# Side-chain swaps in an antibody against a Methanofollis HEAT repeat protein

The target is a HEAT repeat domain-containing protein from Methanofollis, possibly just one domain of it.

Target sequence: MHHFEDKTVFQLYLSAKNDTEPMVNDIQRDAVDLLGIMAQKGNAEAYDALNALADAPMIHPLLREQIRQTARIAPPATK

Starting antibody Fv: VH: QVQLVQSGAEVKKPGASVKVSCKAFGYNFLSYTIHWVRQAPGQGLEWVGWIQPNNGKTNYAQKFQGRVTMTRDTSISTAYMELSRLRSDDTAVYYCARSRIFTLYFDIWGQGTMVTVSS VL: DIQMTQSPSSVSASVGDRVTIACRASESVEFFLNWYQQRPGKAPQLLIYAADILQSGVPSRFSGSGSGTDFTLTINSLQPEDFATYYCQQYLNSPLTFGGGTKLEIK

Structure prediction before any mutation:
């Protein structure tokens, strides 16, 4: 389990990772969306959280697709 | 069509209470926070508080703490705001608006409910 | 409470003009800043969230900028439907607070 120093990032990561339901819910999608906005604003831990979620074995395929699309448009690297 | 529809205008005397309803259509009521925002005639916007319909948790501006109660009925996708011990400076249009749980921008607003407090 | 100060309180402009509206927070709100448009007799409508992200369906002539304490809403080519009151709103801390509004009037 990943730990993030930014408390907001960690809360959003846990909310998005939550798989207690058989289908992707809107709370998971909202958490991914906010992580994306934070990453776009230069929050490195938010970007790392998106990547950790995208690689998590238990993530629903539809949510994984959203996560990868979100990470693609975020500012990841200096180059 | 995603929308929020509020109850009709109210005229109240000082000291009374008012309860305004806000019914949600066209989206998952449990997945969005409902905020209440008021606007006195000719004035700006003032946030009153929010309720999360999925768990009933609330957060009130300190100014309204002790006078406001926000509730919901998930079976009819309806949120309520009750304001007690009304005074003349509570006269305003009261809006409900939704936000996502984590991103608190109000993308859908109700039409507003005029509450007039006068003797 | 975080106080939001808008300037100017009103502005007169012509169709086609470029207008800027300022919003200043009493302490840093990072990027947690939204802009709303309110036409007379109507509920407010979201224009911009997270300081500079346009809400779906908002024309590209609207833009937002800033972070921390100083924010700007810009309308690059005013249209007749843009004459309204504009509000900023912070959502970093409770209570959520709005600026006092800027009324944009036709010259």

The site is largely helical, with acidic residues (Asp26, Asp30, Asp33), hydrophobic residues (Leu12, Ile27, Ala31, Leu34, Ile37, Met38), polar Ser15 and basic Lys41. Target residues have no prefix, while H: and L: mark the antibody's heavy and light chains, each numbered sequentially.

All structures and changes in binding here come from computation, not measurement. Each mutant is made from, and compared with, the best design so far, called the incumbent.

## 1. H:Ile101Val

Problem: Should H:Ile101Val go into affinity maturation?

Solution: It is optional; predicted binding barely changes. This CDR-H3 residue hydrogen-bonds to Asp30 through its backbone, which valine also does. The starting design remains the incumbent.

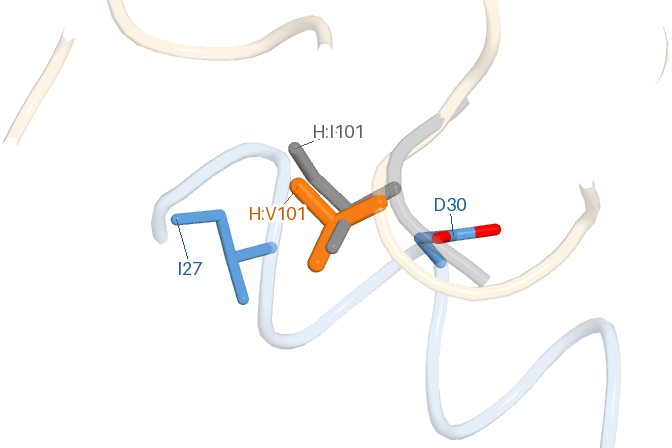
H:Ile101Val near Ile27 and Asp30, with the old side chain gray, the new one orange and target residues blue. Here and below, any dashes link polar atoms that lie close in one sampled model; the discussion ignores those that don't recur across predictions.

## 2. H:Phe102His

Problem: Is H:Phe102His a help, a hindrance or neither?

Solution: Neither, really, as modelled. In CDR-H3, phenylalanine nestles against Leu12, Ser15, Ile27, Asp30 and Ala31. Histidine gains a hydrogen bond to Ser15 but loses Ile27, and H:Ile101 loses its backbone bond to Asp30. These changes may cancel, and phenylalanine stays.

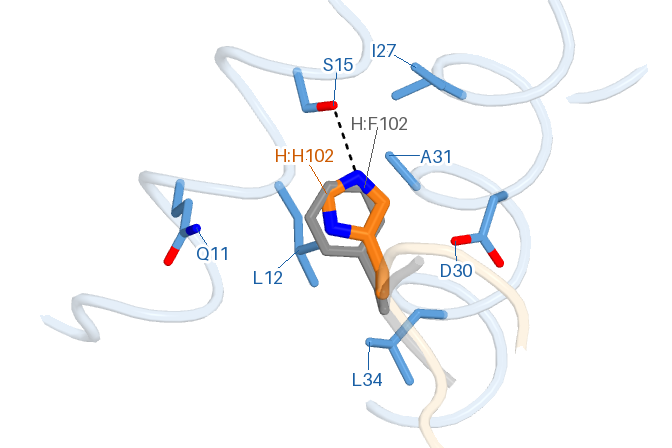
H:Phe102His among Leu12, Ser15, Ile27, Asp30 and Ala31.

## 3. H:Thr103Asn

Problem: How does H:Thr103Asn affect the bound state?

Solution: The modelled bound state is stabilised, and this mutant becomes the incumbent. In CDR-H3, threonine hydrogen-bonds to Asp30 and rests against Leu34, whereas asparagine only grazes Asp30, Leu34 and Ile37. Meanwhile, L:Phe31 gains contact with Leu34. That packing may help, since asparagine's own contacts do not explain the gain.

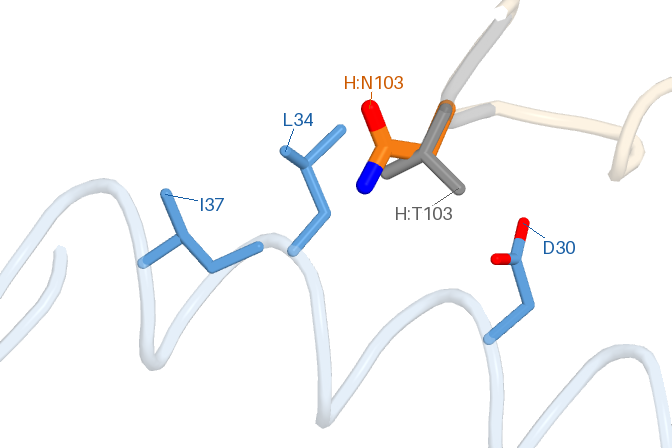
H:Thr103Asn beside Asp30, Leu34 and Ile37.

## 4. H:Arg100Asn

Problem: What does H:Arg100Asn do to the favourability of binding?

Solution: Predicted favourability falls sharply. This CDR-H3 arginine lies against Asp30 and forms salt bridges with Asp30 and Asp33. The mutant cannot be placed reliably on the target, plausibly because short, neutral asparagine cannot replace that charge pairing. Arginine stays.

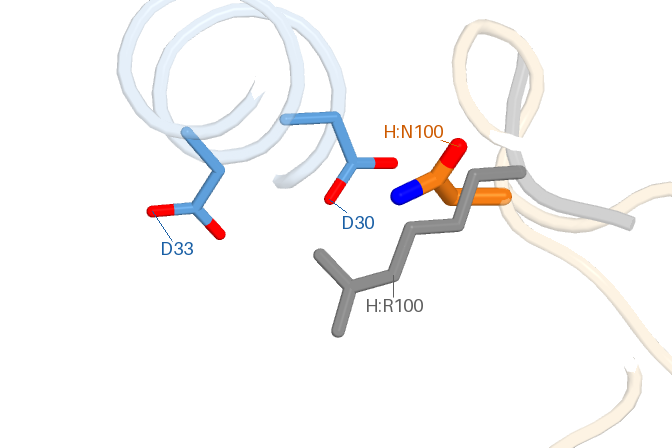
H:Arg100Asn with Asp30 and Asp33.

## 5. H:Phe102Tyr

Problem: Is H:Phe102Tyr worth carrying forward?

Solution: It is optional; computed binding is about the same. Tyrosine keeps the backbone bond to Asp30 and most of the packing, losing Ile27 but hydrogen-bonding to Ser15. As with histidine, the added polar contact brings no net gain, so the incumbent stands.

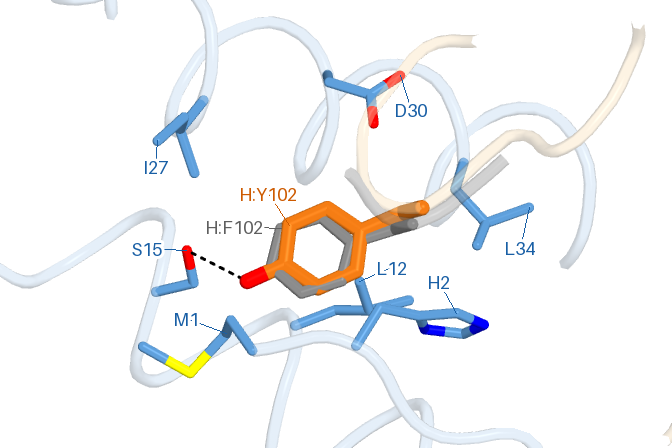
H:Phe102Tyr among Leu12, Ser15, Ile27 and Asp30.

## 6. H:Phe102Arg

Problem: Does H:Phe102Arg help binding, hinder it or do neither?

Solution: It is a large predicted hindrance. Phenylalanine's fit around Leu12, Ile27 and Ala31 gives way to a complex too uncertain to interpret. A long, charged side chain probably suits this mostly nonpolar patch poorly, even with Asp30 nearby. The swap is dropped.

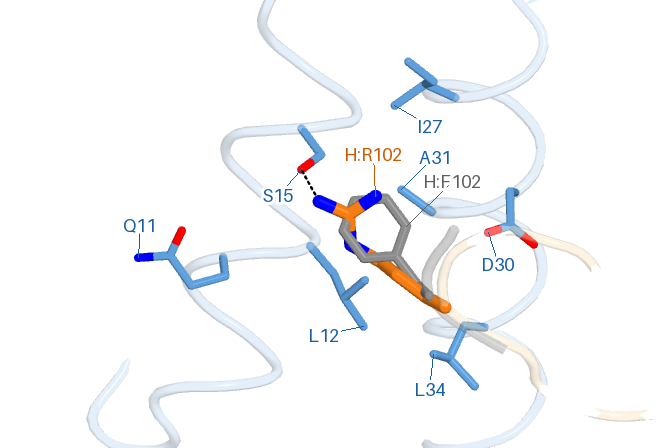
H:Phe102Arg with Leu12, Ile27, Asp30 and Ala31.

## 7. H:Phe102Thr

Problem: How would you characterise the impact of H:Phe102Thr on the bound state?

Solution: The computed bound state is strongly destabilised. No dependable binding arrangement emerges, so the new contacts are unknown. Threonine may be too small and polar to cover the surface that the ring covers. Phenylalanine is retained.

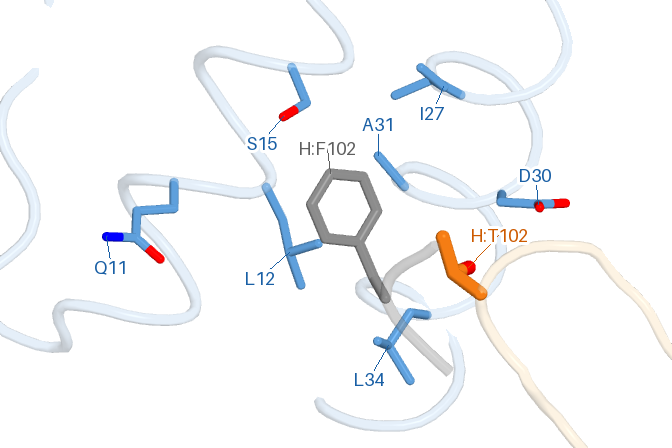
H:Phe102Thr with Leu12, Ser15, Ile27 and Ala31.

## 8. H:Asn103Val

Problem: How is the favourability of binding affected by H:Asn103Val?

Solution: It is predicted to go down. Valine settles against Leu34 in place of asparagine's light contacts, while L:Phe31 loses its own contact with Leu34. A branched, nonpolar side chain may compete with that ring while offering Asp30 no polar partner. Asparagine stays.

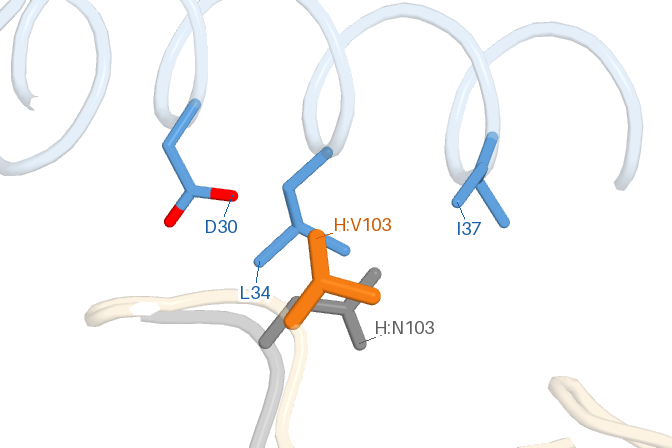
H:Asn103Val beside Asp30, Leu34 and Ile37.

## 9. H:Ser31His

Problem: Should H:Ser31His join the design?

Solution: It is optional; modelled binding seems unaffected. In CDR-H1, serine touches and hydrogen-bonds to Asp26. Histidine gives up the bond but spreads across Asn25, Asp26 and Ile27, and H:Tyr32 now meets Asp26. Broader contact may offset the lost bond. The incumbent is unchanged.

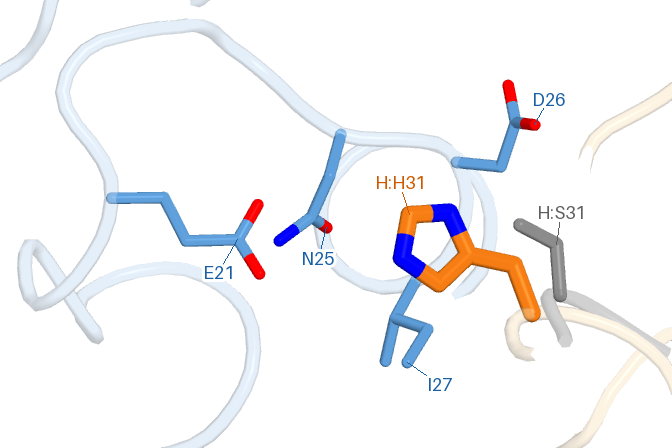
H:Ser31His near Asn25, Asp26 and Ile27.

## 10. H:Arg100Tyr

Problem: What is the verdict on H:Arg100Tyr: help, hindrance or neither?

Solution: A hindrance, by prediction. Tyrosine still leans on Asp30, but the salt bridges vanish and L:Phe31 loses Leu34. H:Asn103 gains a hydrogen bond to the Asp30 backbone. Retained packing may explain why tyrosine costs less than asparagine at this position, but arginine stays.

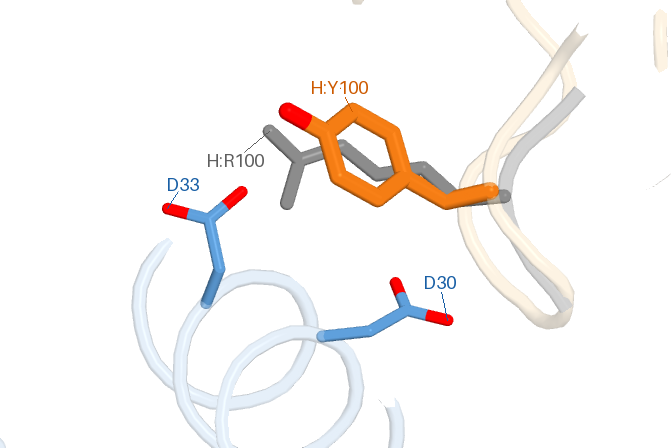
H:Arg100Tyr beside Asp30 and Asp33.

## 11. H:Ser31Asn

Problem: What happens to the bound state with H:Ser31Asn?

Solution: Its predicted stability is essentially unaltered. Asparagine preserves serine's hydrogen bond and packing with Asp26 and also reaches Ile27. The extra reach apparently adds little, and serine remains.

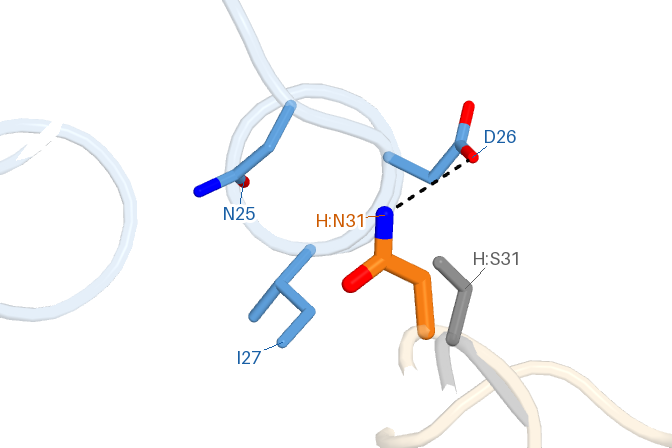
H:Ser31Asn near Asn25, Asp26 and Ile27.

## 12. L:Phe31Gln

Problem: How does the favourability of binding respond to L:Phe31Gln?

Solution: Computed favourability goes down. This CDR-L1 phenylalanine lies across Leu34, Ile37, Met38 and Lys41, whereas glutamine keeps only Lys41. A polar amide seems a poor substitute for a broad ring on this hydrophobic helix face. The incumbent holds.

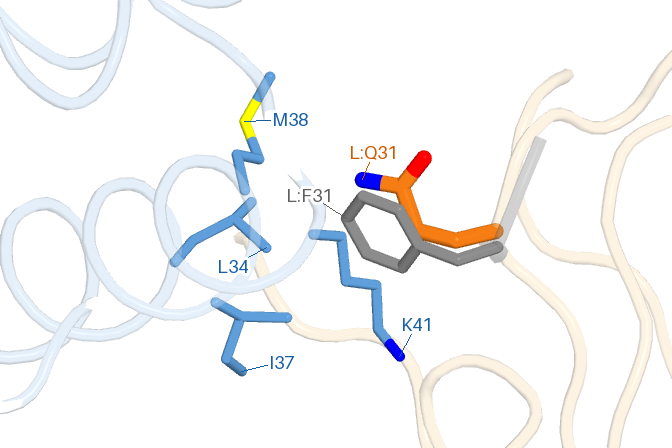
L:Phe31Gln with Leu34, Ile37, Met38 and Lys41.

## 13. L:Phe31Glu

Problem: Should L:Phe31Glu go into affinity maturation?

Solution: No; it is expected to undermine binding. Glutamate also loses Leu34, Ile37 and Met38, and touches Lys41 without forming a salt bridge. An opposite charge nearby does not guarantee pairing, and the lost hydrophobic contact probably dominates.

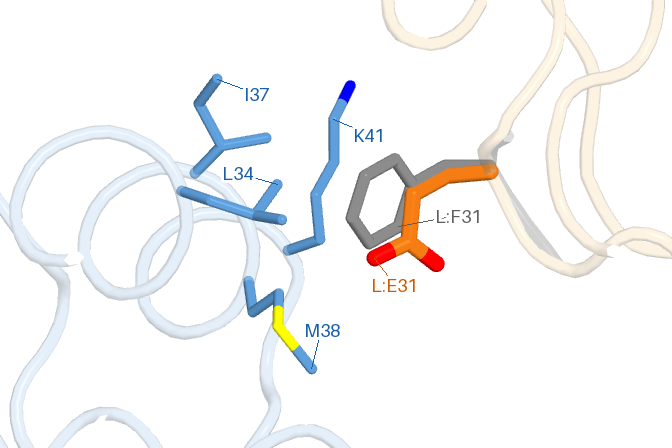
L:Phe31Glu with Leu34, Ile37, Met38 and Lys41.

## 14. H:Phe102Ile

Problem: Is H:Phe102Ile a help, a hindrance or neither?

Solution: Neither, according to the prediction. Isoleucine loses Ser15 and Ile27 but still contacts Leu12, Asp30 and Ala31, with the backbone bond to Asp30 intact. Sufficient uncharged bulk therefore seems to matter more than a ring. The incumbent keeps phenylalanine.

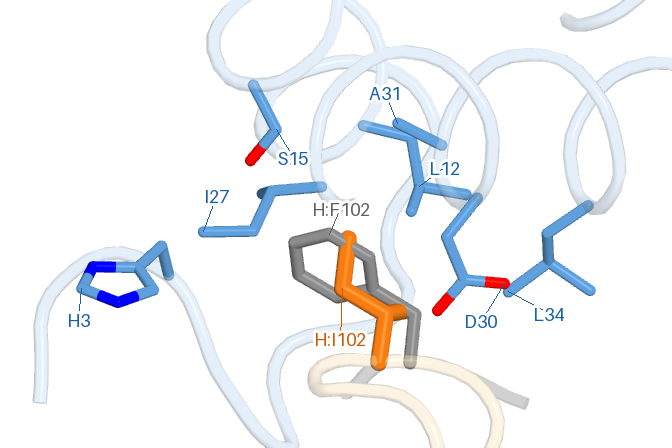
H:Phe102Ile among Leu12, Ser15, Ile27, Asp30 and Ala31.

## 15. L:Phe32Tyr

Problem: How does L:Phe32Tyr affect the bound state?

Solution: The predicted bound state is stabilised, making this mutant the incumbent. In CDR-L1, phenylalanine rests on Leu34, while tyrosine only brushes Thr8, Leu34 and Met38. The hydroxyl adds reach and polarity, but these faint contacts leave the improvement unexplained.

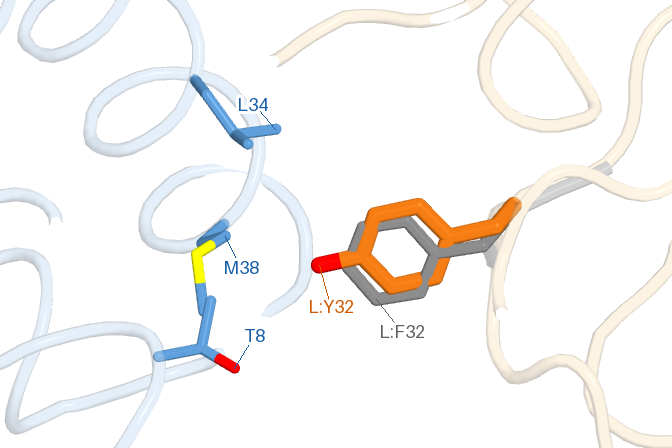
L:Phe32Tyr near Thr8, Leu34 and Met38.

## 16. H:Asn103Ile

Problem: What does H:Asn103Ile do to the favourability of binding?

Solution: Modelled favourability goes down. In the current incumbent, asparagine hydrogen-bonds to Asp30 and contacts Leu34. Isoleucine sits against Asp33 and Leu34, and H:Arg100 gains packing with Asp33, but the hydrogen bond disappears. As with valine, nonpolar packing seems unable to replace the amide, so asparagine stays.

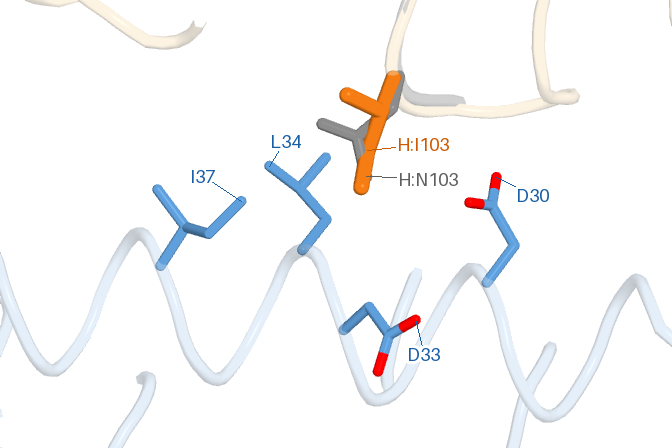
H:Asn103Ile beside Asp30, Asp33, Leu34 and Ile37.

## 17. L:Tyr91Trp

Problem: Is L:Tyr91Trp worth carrying forward?

Solution: Yes; it boosts predicted binding, and the mutant becomes the incumbent. This CDR-L3 tyrosine has no persistent target contact, and tryptophan merely skims Leu34. However, H:Ile101 now meets Ile27, and H:Asn103 hydrogen-bonds to the Asp30 backbone. The larger ring may act indirectly, seating CDR-H3 better against the target.

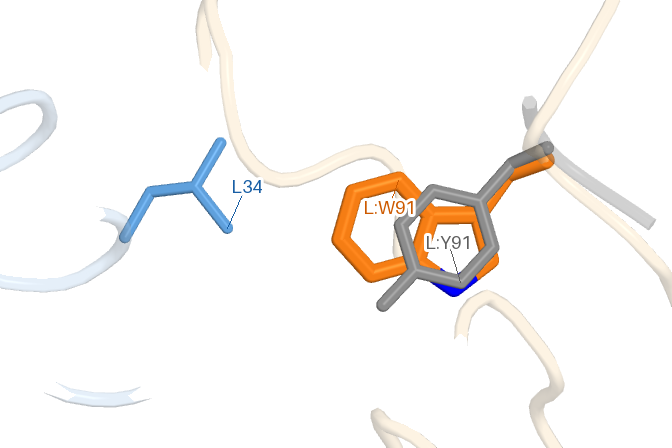
L:Tyr91Trp near Leu34.

## 18. H:Arg100Asp

Problem: Does H:Arg100Asp help binding, hinder it or do neither?

Solution: It is a severe hindrance, as computed. In place of the salt bridges, aspartate puts negative charge close to Asp30 and Asp33. H:Ile101 loses Ile27, H:Phe102 loses its backbone bond to Asp30, and H:Asn103 loses its bond to the Asp30 backbone. Repulsion probably unsettles the loop, and the swap is dropped.

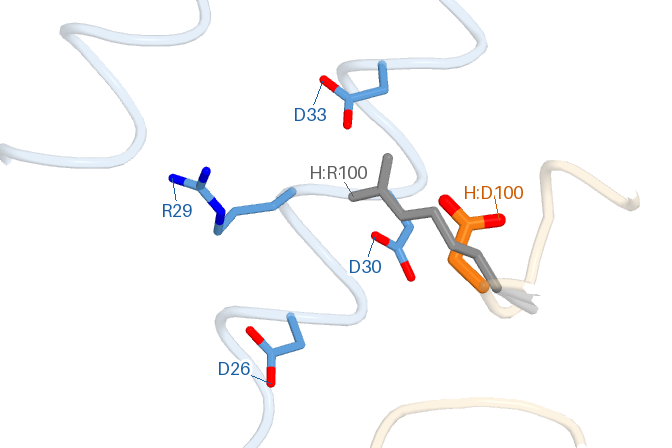
H:Arg100Asp with Asp26, Arg29, Asp30 and Asp33.

## The resulting design

The best design carries H:Thr103Asn, L:Phe32Tyr and L:Tyr91Trp. It is predicted to bind far better than the starting antibody, with moderate confidence in the modelled interface.

Final sequence: VH: QVQLVQSGAEVKKPGASVKVSCKAFGYNFLSYTIHWVRQAPGQGLEWVGWIQPNNGKTNYAQKFQGRVTMTRDTSISTAYMELSRLRSDDTAVYYCARSRIFNLYFDIWGQGTMVTVSS VL: DIQMTQSPSSVSASVGDRVTIACRASESVEFYLNWYQQRPGKAPQLLIYAADILQSGVPSRFSGSGSGTDFTLTINSLQPEDFATYYCQQWLNSPLTFGGGTKLEIK

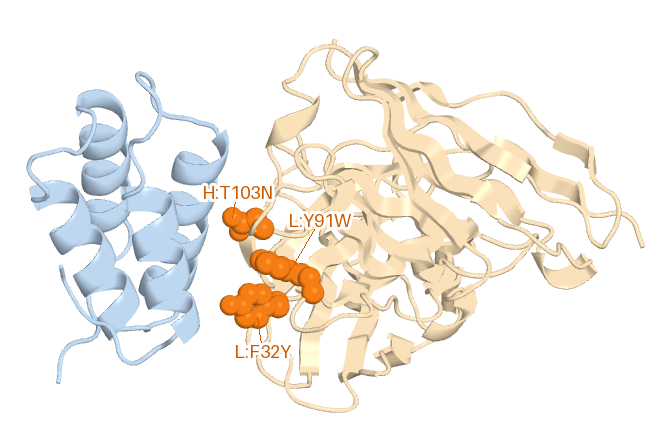
The final complex, with the target pale blue, the antibody pale orange and the side chains changed from the start as orange spheres.

## What this target wants from a binder

The predictions favour an interface built around CDR-H3 and Asp30. At H:100 they prefer arginine, pairing with Asp30 and Asp33. H:101 bonds through its backbone and accepts isoleucine or valine. H:102 needs a sizeable uncharged side chain against Leu12 and Ala31, with phenylalanine, tyrosine, histidine and isoleucine all serving. At H:103, asparagine, which ultimately hydrogen-bonds to Asp30, is preferred over beta-branched threonine, valine and isoleucine. In CDR-H1, H:31 tolerates serine, histidine or asparagine.

On the light chain, the predictions favour L:Phe31 across Leu34, Ile37 and Met38, together with L:Tyr32 and L:Trp91, which help despite little direct contact. L:Ala50 and L:Ile53 meet Ile37, and L:Asp52 forms a salt bridge with Lys41, although no swap tests these positions.

The largest predicted penalties come from aspartate or asparagine at H:100 and from arginine or threonine at H:102. Tyrosine at H:100, valine or isoleucine at H:103, and glutamine or glutamate at L:31 cost less but are also best avoided.